# Side-chain replacements in a minibinder against a DUF6879 protein

The target was a DUF6879 domain-containing protein from Actinomycetes.

Target sequence: MPDFIDDATFGSYFEEFAHVAWRLETRRGYASDRAGERYQLFLAGRLPLDTTRPWCVNVRKQTEQGKRFERVRLVDDPPTEEQRFLFAGAASNNAAGEDIRNMWRADAERVGLPAEDFWLFDSRFALRMHFDSADGYLGAELIDDPAQVLRYCRIRDAAWHHALPREEFGRLLTT

Starting binder: MEDEEEKLKELIERAEEIAKSEDALEKAEELANEYYDDFKEYINKGYFILFVFYLVKDAIRKRER

The two are predicted to dock like this:
Amino acid sequence: MPDFIDDATFGSYFEEFAHVAWRLETRRGYASDRAGERYQLFLAGRLPLDTTRPWCVNVRKQTEQGKRFERVRLVDDPPTEEQRFLFAGAASNNAAGEDIRNMWRADAERVGLPAEDFWLFDSRFALRMHFDSADGYLGAELIDDPAQVLRYCRIRDAAWHHALPREEFGRLLTT
Amino acid sequence: MEDEEEKLKELIERAEEIAKSEDALEKAEELANEYYDDFKEYINKGYFILFVFYLVKDAIRKRER
Repeated sequence: MPDFIDDATFGSYFEEFAHVAWRLETRRGYASDRAGERYQLFLAGRLPLDTTRPWCVNVRKQTEQGKRFERVRLVDDPPTEEQRFLFAGAASNNAAGEDIRNMWRADAERVGLPAEDFWLFDSRFALRMHFDSADGYLGAELIDDPAQVLRYCRIRDAAWHHALPREEFGRLLTT
Repeated sequence: MEDEEEKLKELIERAEEIAKSEDALEKAEELANEYYDDFKEYINKGYFILFVFYLVKDAIRKRER
């Protein structure tokens, strides 16, 4: 079992980074999303735009300083219900200043992106995220070996080059 | 891949050497520009400069401890 960083340390990285926090999201679903109140609101057609959530508050604080929060999410064709939820919910993240882009899973496979969830900070270190077979979050492993960091940088650049901005990807979902 | 590992090792050693100078952070971009052609496949130049910048900055921090 990897040595996982504690929750307080994990959270601190999202305030302490200098330039960019970048995430790849590769799973078909996440247990924490399914368990949340927002998912139930989504299923009821009542998911509001809400930038007052703690994550969005921090995103605004950091992006107002010129830092960037960026992600690429892999999406199945057709999208799962959880992926539709994630797309709908990202409107709040985007309103707070986070650039969440999307990419078809088939395109990610064609490009050779790995099935790894991670956060990459400042091209300096990564947090490799681990999940169980039920999509439950297990923890994050700190990766700061330069060769591994460079590998994550290449994954980020490939994903970011091919991913579509929210508005553009959204048009593909409504056709 | 093996050539890239050797180039990365060389780059790290150069970053450690540059970290000894007073203008190390100013030299970090020059170092990144010197090595970019060896790594440019699938990496944006601005992000590569940031990668090299933190190689140098972390080397400075290690020396000061």

All structures and binding effects here were inferred by computation, not observed in experiments.

## Helix 3 and the neighbouring helices

The first mutant combined Tyr54 to Arg with Asp58 to Glu in the binder's helix 3. Tyr54 had rested against target Asp122 and Arg124, and Asp58 had formed a salt bridge with that arginine. The predicted interface was far less stable, with no reliable binding pose. Placing a positive charge near Arg124 may have hurt, but the replacements' effects could not be separated.

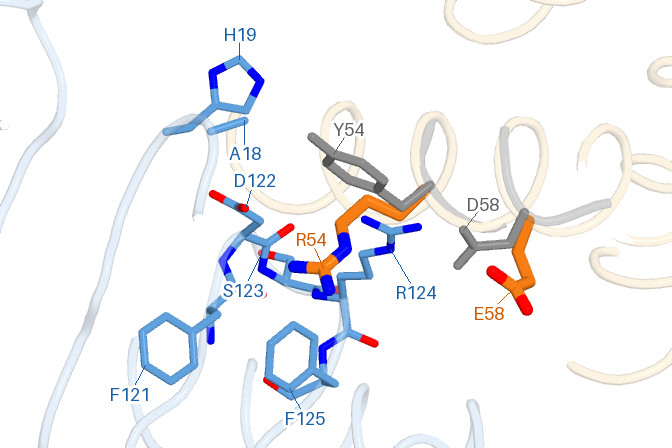
Tyr54 to Arg and Asp58 to Glu, overlaid on the earlier pose near target Asp122 and Arg124, with old side chains gray, new ones orange and target residues blue. Dashes in these pictures mark polar contacts in a single prediction; a bond that most other predictions lack is treated as absent in the text.

Phe51 to Leu changed a helix 3 residue that lay against target Pro146, Val149 and Leu150. With it applied, binding was presumably much reduced, and the binder's placement became uncertain. Leucine, though hydrophobic, probably covered this nonpolar patch less fully than the ring.

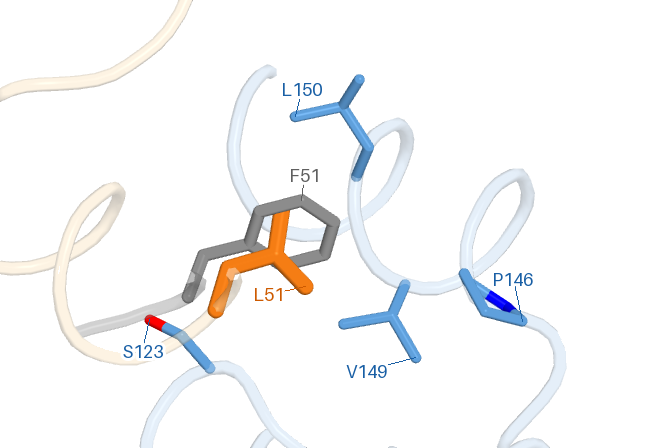
Phe51 to Leu beside target Pro146, Val149 and Leu150.

Phe39 to Asn, in helix 2, removed a ring touching target Leu150. Carrying it, the binder improved in predicted binding, and this mutant became the incumbent, the best design so far. Asn39 made no lasting target contact, but binder Phe48 now met Leu150. Binder Tyr42 shifted from target Arg154 to Ala158, while binder Tyr47 gained target Val20 and lost a hydrogen bond to Glu70. Removing the ring may have let the binder settle differently.

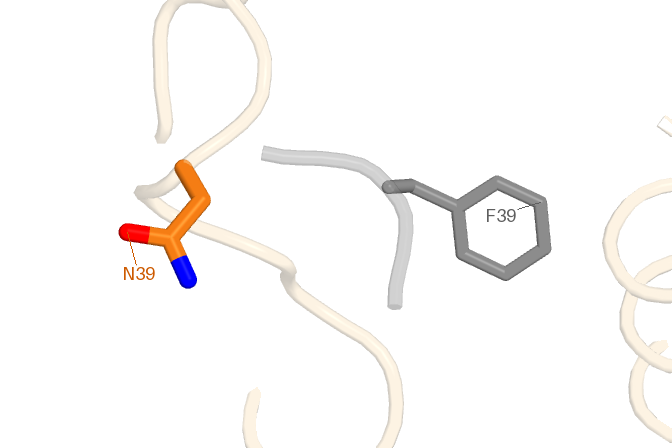
Phe39 to Asn, with the old binder overlaid on the new pose and no target residue close enough to draw.

Leu8 to Gly in helix 1 came with Leu55 to Tyr in helix 3. The leucines had contacted target Ala147 and Leu150, and target Pro146, respectively. This mutant's computed binding was far weaker than the incumbent's, without a dependable pose. Glycine removes nonpolar surface and destabilizes helices, while tyrosine adds bulk, so either could have been responsible.

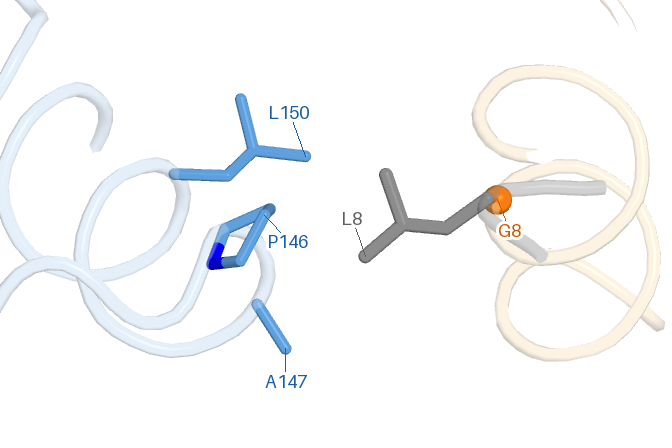
Leu8 to Gly, overlaid on the earlier pose near target Pro146, Ala147 and Leu150.

Phe51 to Met was paired with Arg61 to Gln, also in helix 3. Phe51 had covered target Pro146, Val149 and Leu150, and Arg61 had sat near the like charge of target Arg124. Under these replacements, predicted affinity fell steeply and no clear pose emerged. As with leucine, losing the ring plausibly mattered, outweighing any relief of repulsion.

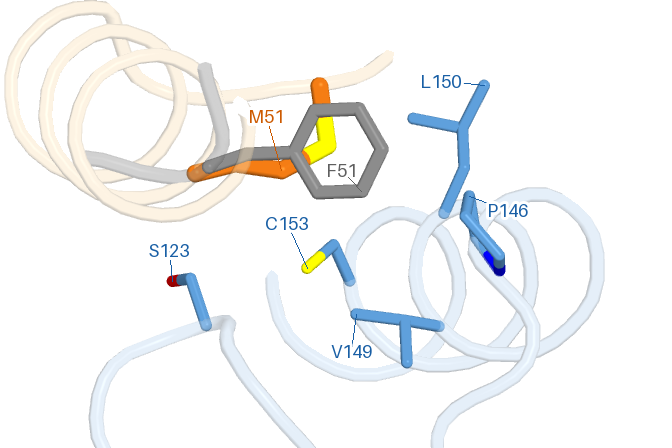
Phe51 to Met beside target Pro146, Val149 and Leu150.

## The loop before helix 3

Tyr42 to Glu altered a binder loop residue then touching target Asp157, Ala158 and His161. The modelled interface was less stable. Glu42 only grazed Asp157, and binder Tyr47 lost target Val20. An acid probably suited the neighbourhood of Asp157 less well than a broad, neutral ring.

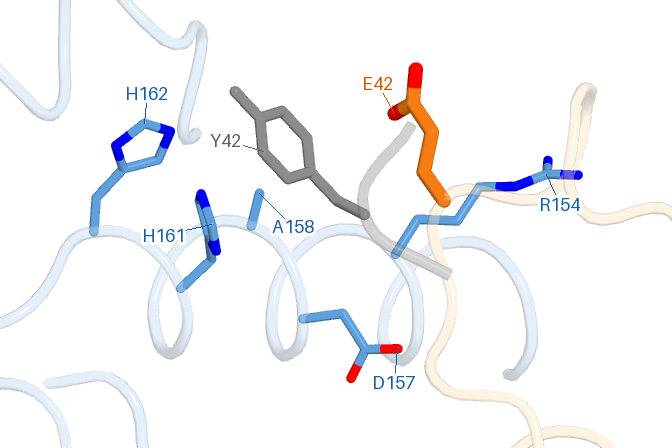
Tyr42 to Glu near target Asp157, Ala158 and His161.

## Along the face of helix 3

Leu55 to Trp enlarged a binder side chain resting on target Pro146. With it applied, expected binding was greatly reduced, and no pose could be trusted. Together with the earlier tyrosine mutant, this suggested little room for a large ring.

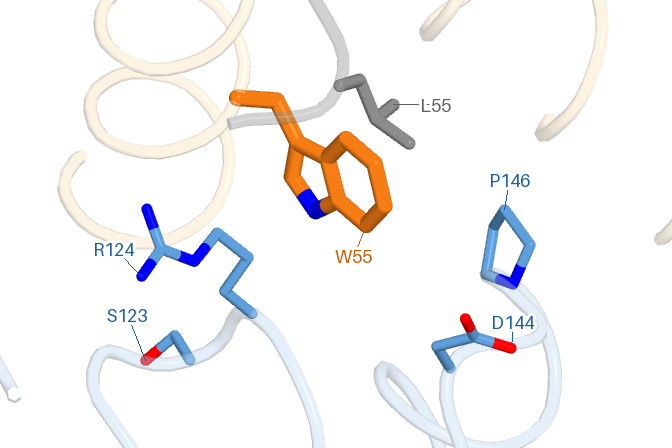
Leu55 to Trp near target Asp144 and Pro146.

Tyr54 to Gln replaced the binder ring lying against target Arg124. Carrying it, the binder was severely impaired in predicted binding and found no convincing pose. Aromatic rings can pair favorably with arginine's flat, charged end, which glutamine probably could not match.

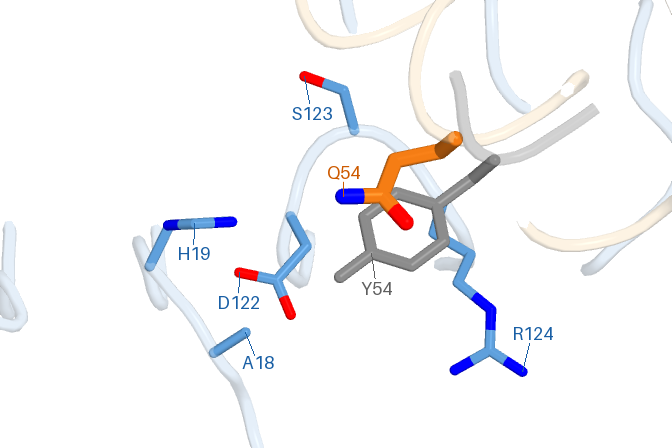
Tyr54 to Gln near target Asp122 and Arg124.

Leu50 to Glu put a charge where the binder had touched target His19, Asp122 and Ser123. Computed binding was stronger than the incumbent's, and the replacement was kept. Glu50 still met Asp122 and Ser123 and now hydrogen-bonded to the serine. Binder Asn39 gained a hydrogen bond to target Arg154, and binder Tyr42 returned there from Ala158, although the contacts with target Val20 and of binder Phe48 with Leu150 lapsed. The new bonds apparently outweighed having like charges close together at Asp122.

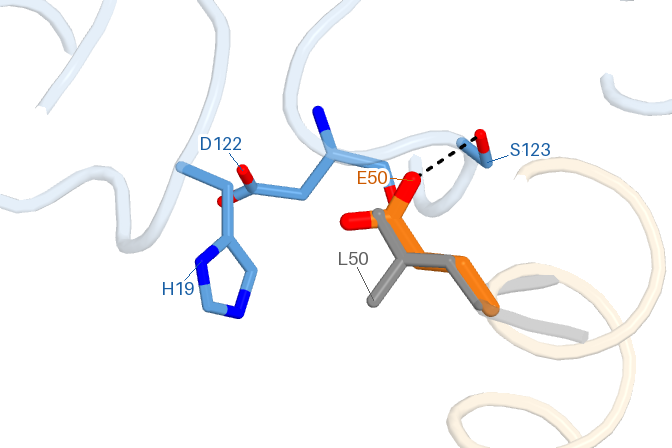
Leu50 to Glu beside target His19, Asp122 and Ser123.

Tyr47 to Asn shortened a binder residue that hydrogen-bonded to target Arg68 and leaned on Arg156. Under this replacement, predicted affinity moved upward, giving a new incumbent. Asn47 retained Arg156 and traded the Arg68 bond for one to target Asp157, while binder Phe48 regained target Leu150. A short amide seemed to fit this charged stretch of target helix better.

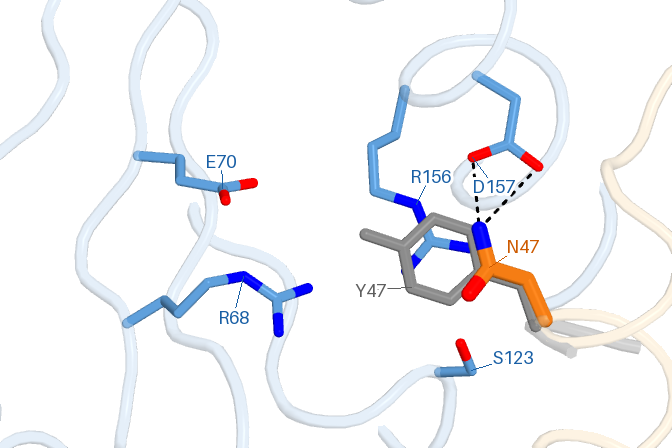
Tyr47 to Asn among target Arg68, Arg156 and Asp157.

## Around target Pro146 and Arg124

Ile12 to Phe in helix 1 accompanied Tyr54 to Ile. The old residues had touched target Pro146 and Arg124, respectively. The resulting interface was predicted to be much less stable. Both contacts persisted and Phe12 reached target Ala147, but binder Leu8 lost Ala147 and binder Glu50 left target Asp122. Losing Tyr54 was a plausible cause, although Phe12 was never tested alone.

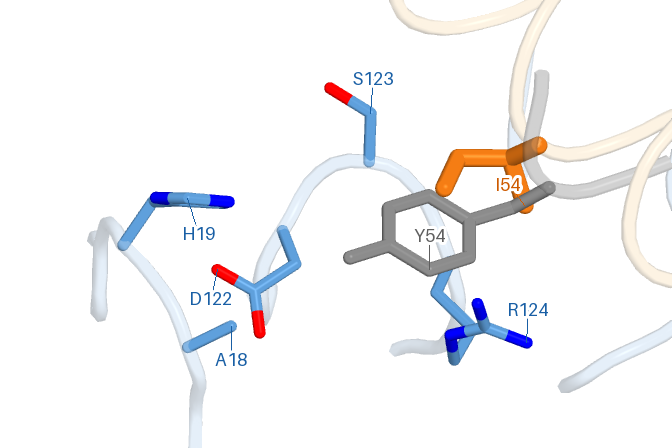
Tyr54 to Ile near target Asp122 and Arg124.

Tyr54 to Glu exchanged the binder ring against target Arg124 for an acid. With it applied, binding was presumably sharply reduced. Glu54 touched Arg124 without forming a salt bridge, and binder Asn47 added contact with target Asp157. Even an opposite charge seemed a poor substitute for the aromatic surface.

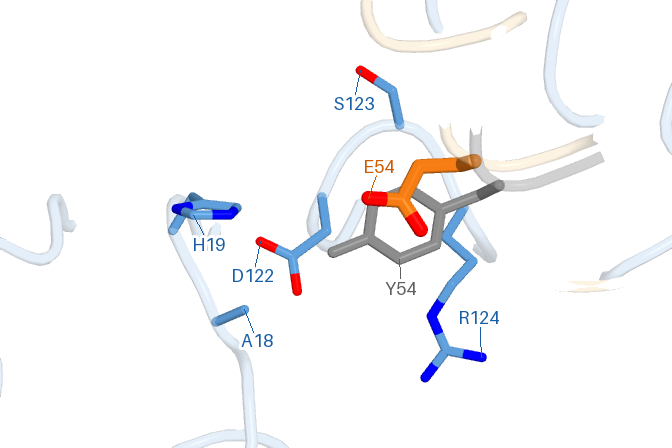
Tyr54 to Glu near target Asp122 and Arg124.

Asp58 to Gln neutralized the binder's salt-bridge partner for target Arg124. Carrying it, the binder was heavily impaired in modelled binding. Gln58 merely brushed target Asp144. Added contacts of binder Asn47 with target Asp157 and binder Tyr54 with target Asp122 apparently could not compensate for the lost ion pair.

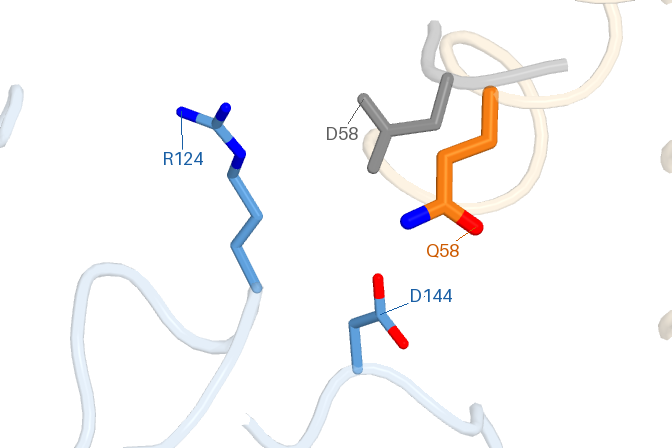
Asp58 to Gln near target Arg124 and Asp144.

## The loop and helix 3 together

Asn44 to Ser in the loop came with Lys57 to Ile in helix 3. Asn44 had made a backbone hydrogen bond to target Asp157, while Lys57 had no persistent target contact. Predicted binding was stronger than the incumbent's, and both replacements were carried forward. Ser44 preserved the bond, Ile57 skimmed target Arg124, and binder Ile43 lost target Cys153. These contacts did not explain the gain, and neither replacement could be credited alone.

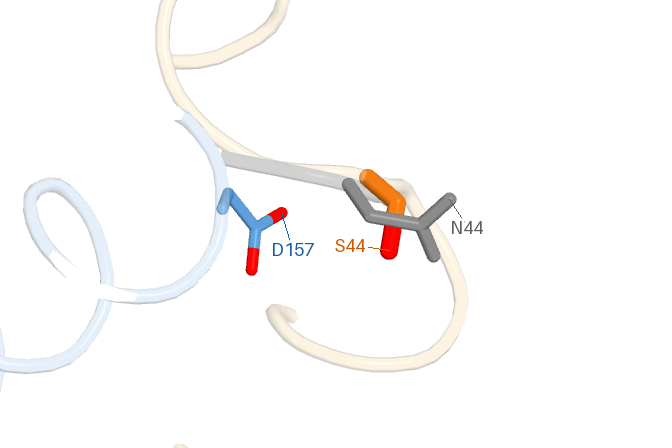
Asn44 to Ser beside target Asp157.

Phe51 to Asp brought charge to the binder position facing target Pro146, Val149 and Leu150. Under it, expected affinity dropped steeply, leaving the pose unresolved. Aspartate probably both left the patch uncovered and resisted burial.

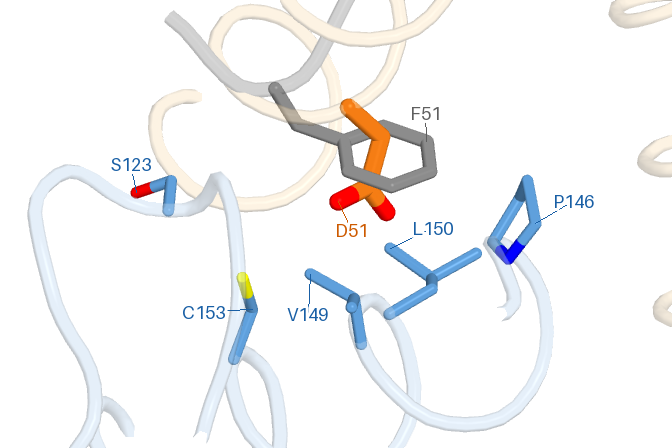
Phe51 to Asp, overlaid on the earlier pose near target Pro146, Val149 and Leu150.

Ile43 to Ala trimmed a binder loop residue touching target Asp157. The computed interface was far less stable, with no well-defined pose. The branched side chain may have filled space against the target or braced the loop.

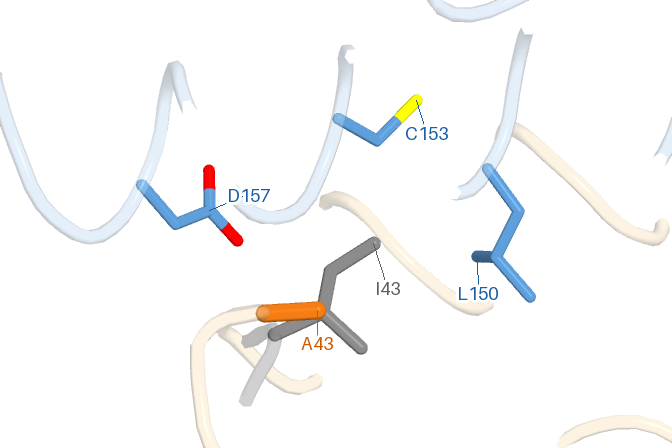
Ile43 to Ala near target Leu150, Cys153 and Asp157.

Tyr42 to Leu was combined with Ile43 to Ala, changing binder residues that had met target Arg154 and Asp157, respectively. With both applied, binding was presumably much reduced, again without a credible pose. Ala43 alone had been similarly costly, so little could be learned about Leu42.

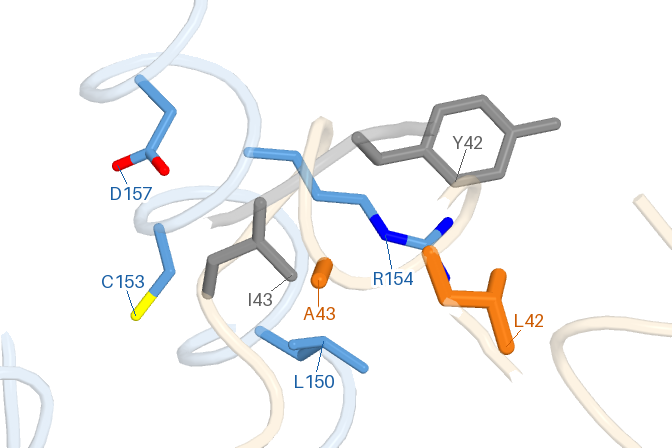
Tyr42 to Leu and Ile43 to Ala, overlaid on the earlier pose near target Arg154 and Asp157.

## What the target wants

The best design carried Phe39 to Asn, Asn44 to Ser, Tyr47 to Asn, Leu50 to Glu and Lys57 to Ile. Its predicted binding far surpassed that of the start, and its interface was modelled with confidence.

Final binder: MEDEEEKLKELIERAEEIAKSEDALEKAEELANEYYDDNKEYISKGNFIEFVFYLVIDAIRKRER

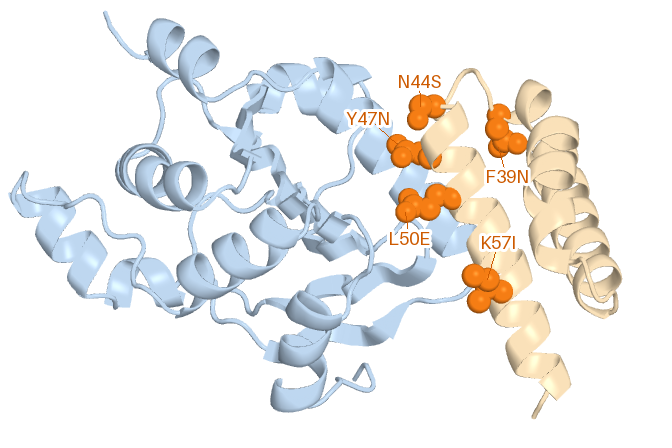
The final complex, with the target pale blue, the binder pale orange and side chains differing from the start as orange spheres.

The predictions favored nonpolar cover for the target helix around Pro146 to Leu150, with an aromatic Phe51 and a moderately sized Leu55, joined by binder Leu8, Ile12 and Phe48. At target Arg124, they favored the binder's Tyr54 ring together with acidic Asp58. In the binder loop, they favored bulky Ile43 and preferred Tyr42 to an acid.

Around these anchors, polar side chains fared better than the original larger or greasier ones: binder Asn39 hydrogen-bonded to target Arg154, Asn47 to Asp157 and Glu50 to Ser123. The salt bridge from binder Glu4 to target Arg154 remained but was untested, and Ser44 and Ile57 were supported only as a pair.

The predictions argued against removing the binder's rings at 51 or 54, putting a large ring at 55, neutralizing 58 or shrinking 43.